User: The target is a methyl-accepting chemotaxis protein from Oceanospirillaceae.

Target sequence: MSQTLHQLAAQAAQLQQALAGAADSMEQYEYNLQGIQRCAEQISKCVRMVGNNRTAALSARDTRKIMDQLESATDELMELLSK

Starting nanobody, numbered sequentially: QVQLQESGGGLVQAGGSLTLSCAVSGLEFFDFTGGWFRQAPGKEREFVAAIRGLSFGEYYTDSVKGRFTISRDNAKNTVFLQMNSLKPEDTAVYYCAASDRRNRSVPGRLSGYDYWGQGTQVTVSS

Modelled complex:
Amino acid sequence: MSQTLHQLAAQAAQLQQALAGAADSMEQYEYNLQGIQRCAEQISKCVRMVGNNRTAALSARDTRKIMDQLESATDELMELLSK
Amino acid sequence: QVQLQESGGGLVQAGGSLTLSCAVSGLEFFDFTGGWFRQAPGKEREFVAAIRGLSFGEYYTDSVKGRFTISRDNAKNTVFLQMNSLKPEDTAVYYCAASDRRNRSVPGRLSGYDYWGQGTQVTVSS
């Protein structure tokens, strides 16, 4: 039987696997971008809360709590980026 | 007061699927890392999967990668474990766990989780 048809069938199977792998990678990439966005939004929120007019009303305890939230969001962002 | 309630356990044939749920109350949703651990008879409790509270970063023990998926629903304050392609070796009591977001490192460390559910039995028959 034709070696050319067998070779084409093998190449088609390899292409299907490569496309499935690329699609899975794109889904993971989009999922990670959403995580980056959530971390960035929390960081921005925390910075605004401690960096402007409202901080005059914050207790030391509340400021510490917001800084803990900022640190946690930054840690999660760096962890996500290192994957 | 923090409470974790697991559900979704049961008996399933090998190759089957189950979804475990963990309803978390008393914690802010994105302040906690959610985790699943399991304990088979005569064995120590072992890590299965975890998901970060803000990034939703996922962590899995090697034996479940590709078969189990952890997820969370912010509106329901619930962590899920989708278990596919189940094997008899997956038979165990599954525990939901939560850690606050402070200064915790590796998601698979038992000592890193402050709150625990009562557990739900998963039995996979051959």

All structures and effects on binding here are computed estimates, not measurements. Would you keep or drop a candidate with the binder changes F56G/R101L/N103G?

Expert: Drop it; predicted binding suffers. Glycine removes the ring resting against target Y31 and R38, and leucine replaces an arginine lying along target Q69 and S72. The candidate cannot be placed reliably, so lost packing is only an inferred cause.

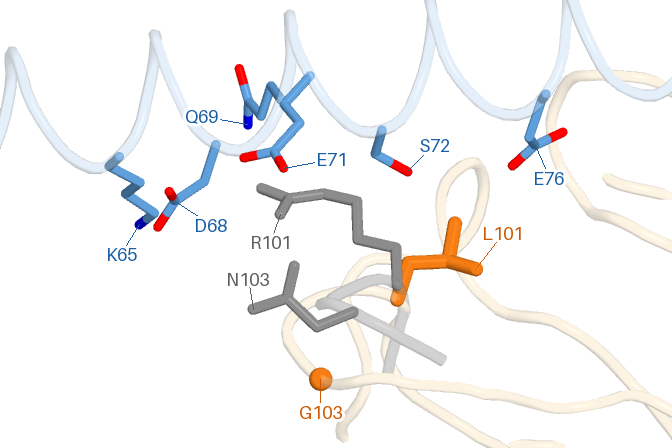
R101L/N103G overlaid on the parent's pose near target Q69, E71 and S72, with old side chains gray, new ones orange and target residues blue. These views use one predicted model apiece and draw its polar contacts as dashes; the discussion ignores those that don't recur across predictions.

User: Does S55M/F56I/Y59W weaken or strengthen the association?

Expert: It is predicted to weaken it. In the parent sequence, binder S55 and Y59 hydrogen-bond to target E76 and E79, respectively. No dependable pose emerges, but both replacements lack the hydroxyl that suits those carboxylates.

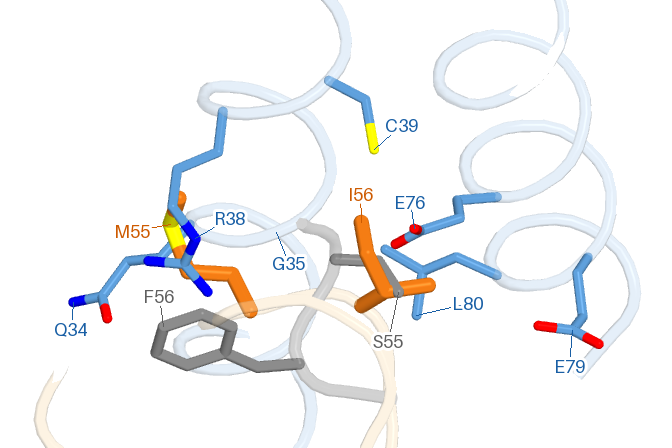
S55M/F56I overlaid on the parent's pose near target R38, E76 and L80.

User: Is F30L/S55T/Y59L likely to reinforce the interaction?

Expert: No, it is expected to undermine it. Binder F30 has no stable contact to lose, but leucine cannot reproduce Y59's hydrogen bond to target E79. Threonine keeps a hydroxyl, though its methyl might crowd target E76. The new geometry is uncertain.

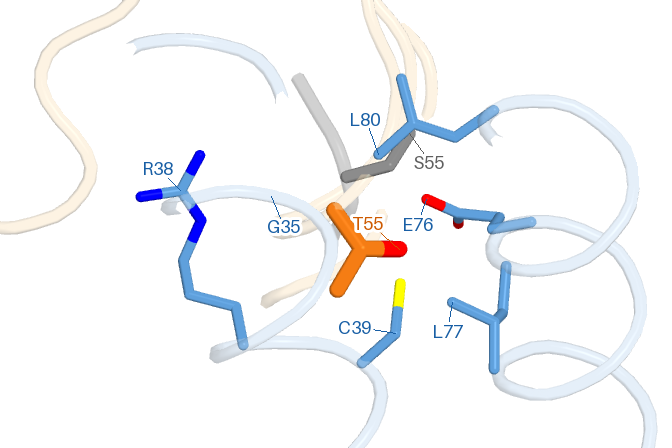
S55T overlaid on the parent's pose near target G35, E76 and L80.

User: Rank G53D/R101Y against the parent sequence.

Expert: The parent is predicted to bind more strongly. Binder G53 grazes target E76, so aspartate there could bring like charges together, while tyrosine may disturb R101's fit against target Q69 and S72. Without a trustworthy pose, both remain guesses.

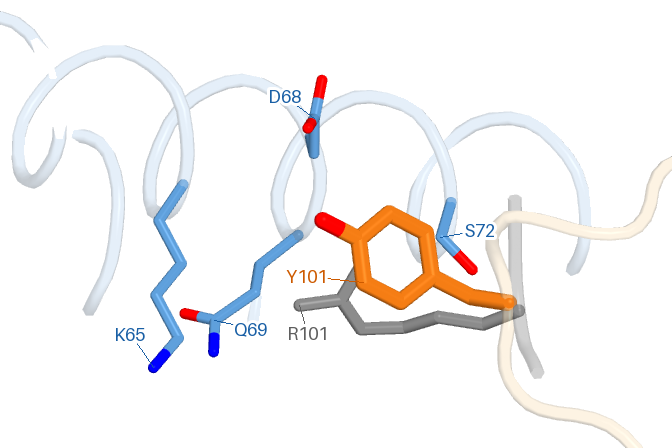
R101Y overlaid on the parent's pose near target D68, Q69 and S72.

User: Imagine a candidate differing only by F30G/Y59A/R102M. How would its affinity compare?

Expert: Predicted affinity is probably lower. Alanine removes the group that bonds to target E79, whereas binder R102 only brushes target D68 and F30 has no regular partner. Where the new residues settle is unclear.

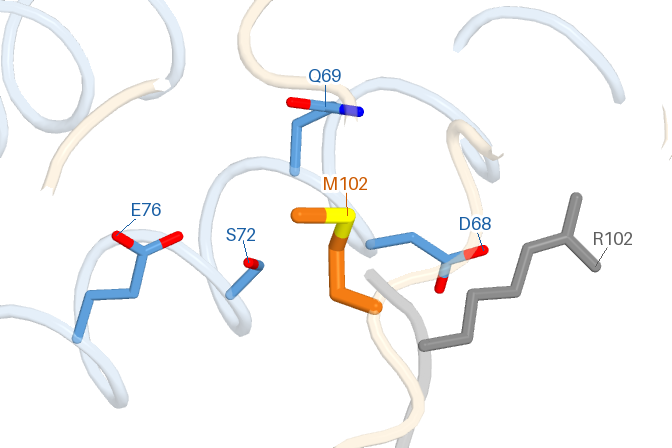
R102M near target D68, Q69 and S72.

User: Evaluate the effect of F30L/Y59F/N103G on affinity.

Expert: Computed affinity decreases, and the starting nanobody remains the parent sequence. Phenylalanine keeps Y59's ring but lacks its hydroxyl for target E79. That suggests the bond matters, though the accompanying changes and an unresolved pose prevent firm attribution.

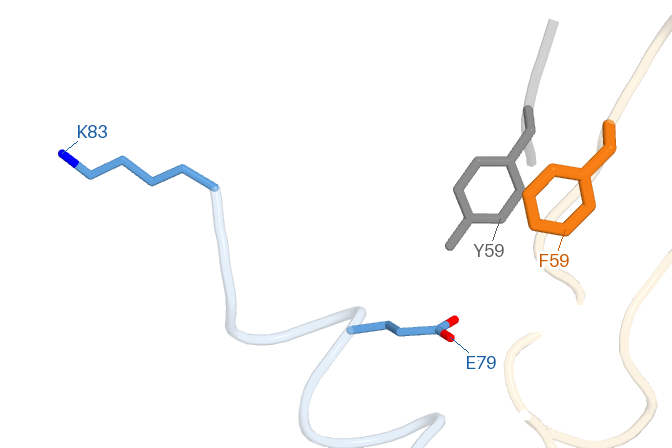
Y59F near target E79 and K83.

User: Would you keep L54I/D100Y/N103G or drop it?

Expert: Keep it; predicted binding improves, making this the parent sequence. In CDR2, I54 retains leucine's packing against target R38, C39, Q42 and A73 and extends it to S72 and E76, while giving up a backbone hydrogen bond to R38. Its branching may fit these helices better.

In CDR3, G103 forms a backbone hydrogen bond to target D75, where asparagine only skimmed target E71. Y100, like the aspartate before it, has no consistent contact. No change can be credited alone.

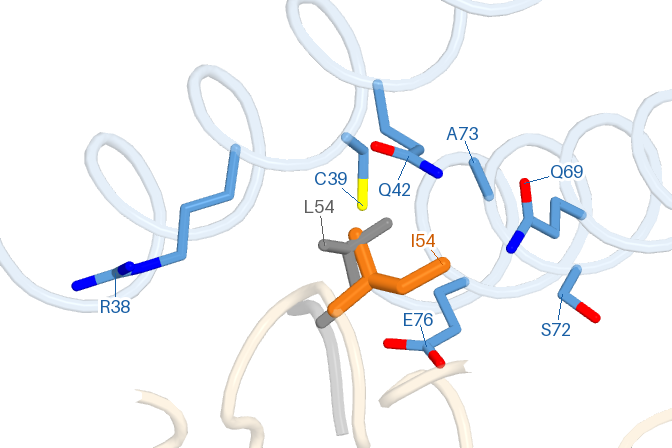
L54I among target R38, C39, Q42, A73 and E76.

User: Does F29N/I54E/F56D weaken or strengthen the association?

Expert: It greatly weakens the modelled association. Glutamate puts a charge into I54's snug site beside target E76. The other changes remove rings lying against target K65 and Q69 (binder F29) and target R38 (binder F56). Repulsion and lost packing are plausible, though no reliable pose confirms them.

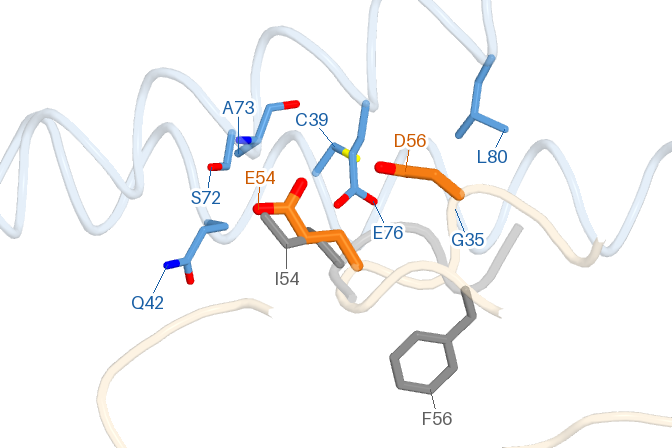
I54E/F56D overlaid on the parent's pose near target C39, Q42 and E76.

User: Is F30S/T33N/G57Y likely to reinforce the interaction?

Expert: Yes, reinforcement is predicted, and this becomes the parent sequence. Where glycine had no lasting contact, Y57 lies against target N32, L80 and K83, plausibly widening the interface. Binder Y59 also gains packing with target E79 and a hydrogen bond to K83. In CDR1, S30 stays unengaged and N33 just reaches target E76, though either could act indirectly.

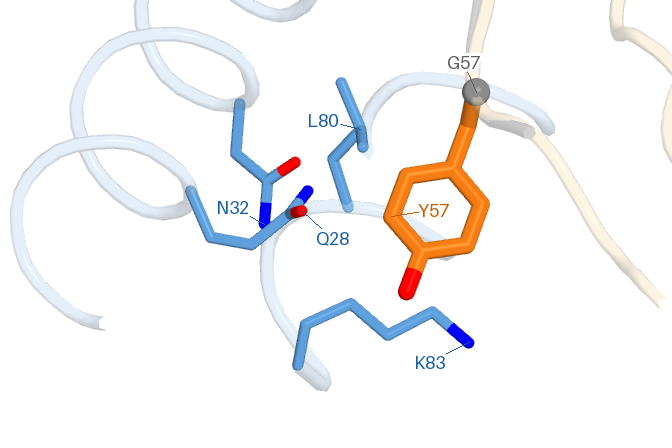
G57Y near target N32, L80 and K83.

User: Which binds more strongly, G53K/R102S or the parent sequence?

Expert: The candidate appears stronger in the predictions, so both changes carry forward. K53 hydrogen-bonds to target Q69 and S72, while the small S102 fits against target S72 and E76 and hydrogen-bonds to E76. Both old residues made only glancing contact. Binder R101 also gains a salt bridge to target D68. Donors seem to suit this acidic helix, outweighing losses such as I54's packing against target R38.

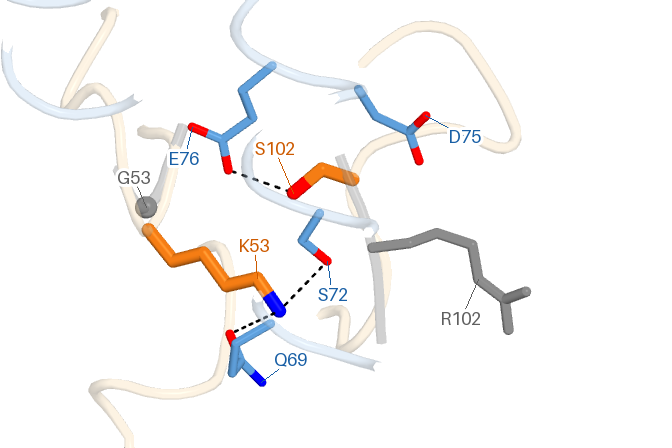
G53K/R102S near target Q69, S72 and E76.

User: Suppose the binder differs only by K53W/E58K/R101N. How does its affinity compare?

Expert: Expected affinity is lower. W53 rests against target Q69 and S72 without lysine's hydrogen bonds, K58 loses the backbone bond to target Y31, and neutral N101 forfeits the salt bridges to target D68 and E71. Bulk apparently cannot replace these polar links.

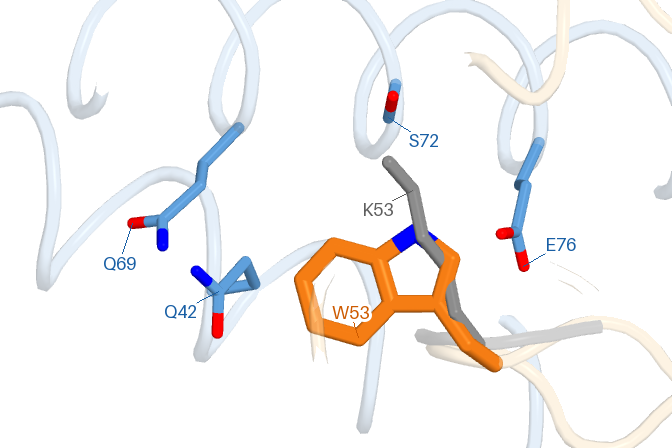
K53W near target Q69 and S72.

User: What does F29V/N33S/R52A do to affinity?

Expert: Predicted affinity falls. Binder R52 lies against target E76 and pairs with E79; alanine is short and uncharged, and scarcely reaches E76. That seems the likeliest cause, since binder F29 and N33 had little contact to lose.

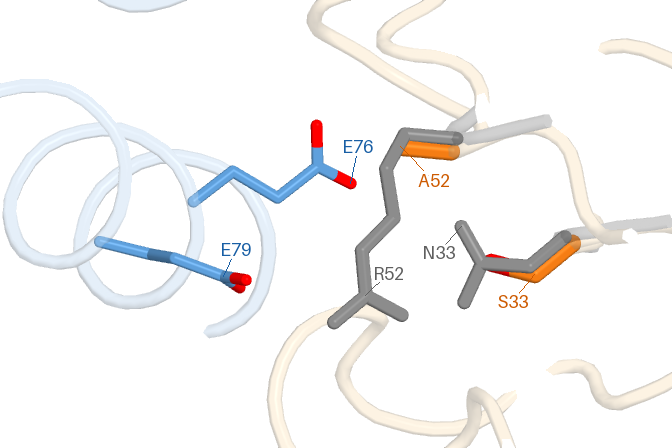
N33S/R52A near target E76 and E79.

User: Keep or drop S55R/F56T/S102I?

Expert: Drop it; modelled binding suffers badly. Both binder serines hydrogen-bond to target E76, and larger residues may not fit there. Threonine also removes the ring against target R38. Crowding is an inference, as the candidate finds no convincing placement.

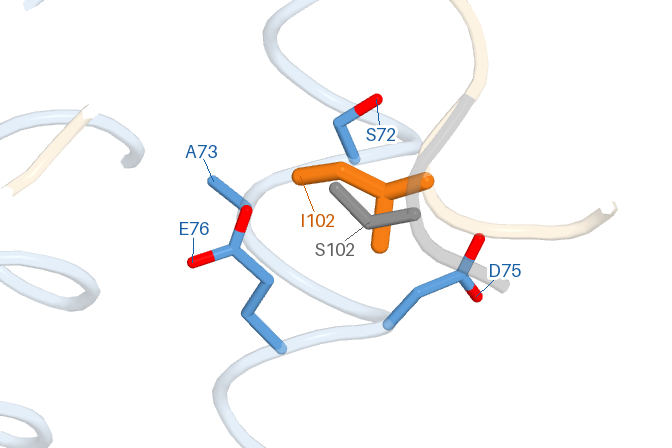
S102I overlaid on the parent's pose near target S72, D75 and E76.

User: Does F56W/Y57F/R101K weaken or strengthen the association?

Expert: It weakens it sharply in the predictions. The new rings keep their packing partners, but K101 loses arginine's salt bridges to target D68 and E71, perhaps lacking its reach and broad charged tip. Binder K53's bond to target Q69 and Y100's packing against target D68, both present in the parent, also disappear.

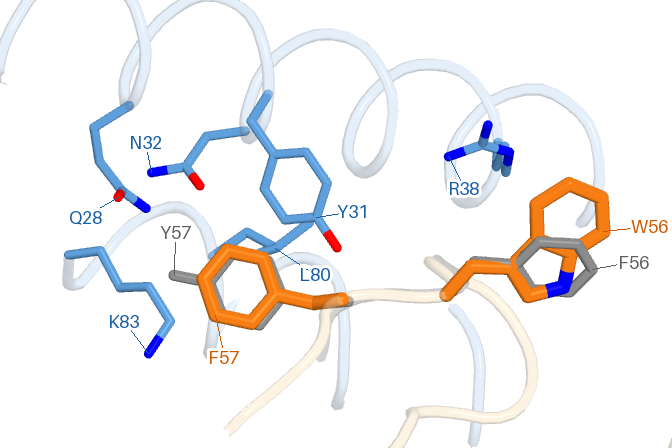
F56W/Y57F near target Y31, R38, L80 and K83.

User: Is K53N/Y57K/R101Y likely to reinforce the interaction?

Expert: No, the computed interaction is weaker. N53 trades bonds to target Q69 and S72 for a backbone bond to E76. K57 still meets target L80 but leaves Y31 and brings positive charge close to K83. Y101 bonds to target S72 and D75, apparently a poor exchange for arginine's salt bridges.

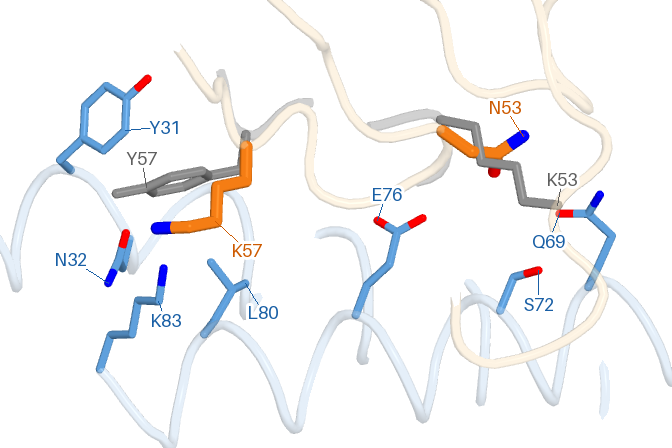
K53N/Y57K near target Y31, Q69, S72 and K83.

User: Rank K53R/R104Y against the parent sequence.

Expert: The parent is predicted to bind far more strongly. R53 keeps the hydrogen bond to target S72 but not Q69. Previously unengaged position 104 now touches target D75, yet binder R101 loses its salt bridges and Y100 its packing against target D68. The changes may shift CDR3 away from these partners.

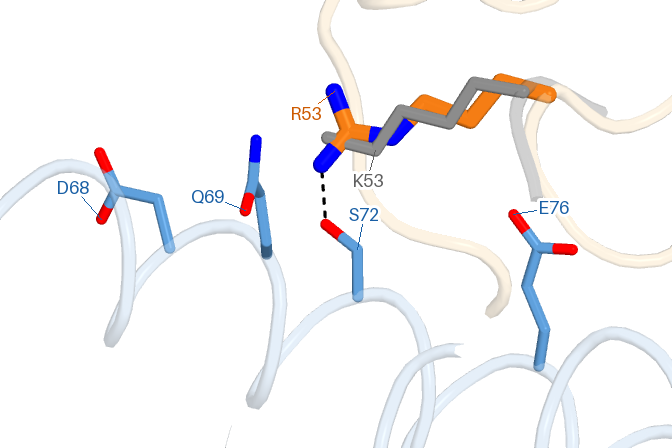
K53R near target D68, Q69 and S72.

User: Imagine changing only I54L/G103A. How would affinity compare?

Expert: Modelled affinity is lower. Leucine regains the backbone bond to target R38 but loses packing against C39 and S72, consistent with isoleucine fitting better. Binder Y57 and Y59 also lose packing against target Y31 and K83, respectively. A103 only brushes target D75, as glycine does in this parent, so its contacts explain little.

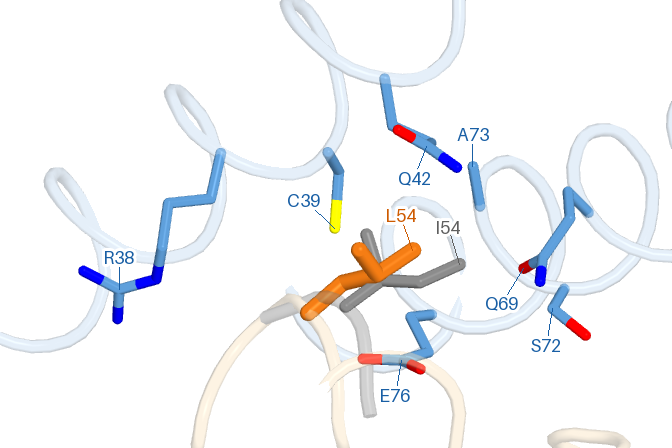
I54L among target R38, C39, Q42 and S72.

User: Which design is best overall?

Expert: The one carrying F30S/T33N/G53K/L54I/G57Y/D100Y/R102S/N103G. Its predicted binding is far better than the starting nanobody's, with moderate confidence in the interface.

Final sequence: QVQLQESGGGLVQAGGSLTLSCAVSGLEFSDFNGGWFRQAPGKEREFVAAIRKISFYEYYTDSVKGRFTISRDNAKNTVFLQMNSLKPEDTAVYYCAASYRSGRSVPGRLSGYDYWGQGTQVTVSS

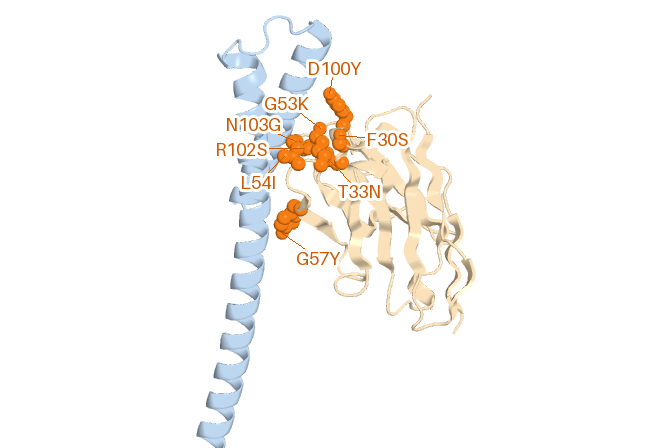
The final complex, with the target pale blue, the binder pale orange and side chains that differ from the start as orange spheres.

User: What does this target want from a binder?

Expert: The predictions favor a closely packed CDR2: branched, nonpolar I54 against target C39, Q42 and A73, aromatic F56 against target R38, and Y57 across target Y31, L80 and K83.

Along the acidic helix, they favor positive charges and hydrogen-bond donors. Binder R52 and Y59 engage target E79, small S55 and S102 bond to target E76, and K53 reaches target Q69 and S72. Binder R101 bridges target D68 and E71, with Y100 also meeting D68, while binder D31 pairs with target K65.

They disfavor acids at binder positions 53 and 54, bulk at 55 and 102, positive charge at 57, and removing R52 or Y59's hydroxyl. Even candidates with charge-preserving swaps at 53 or 101 fare poorly. Because every candidate combines changes, each of these preferences remains an inference.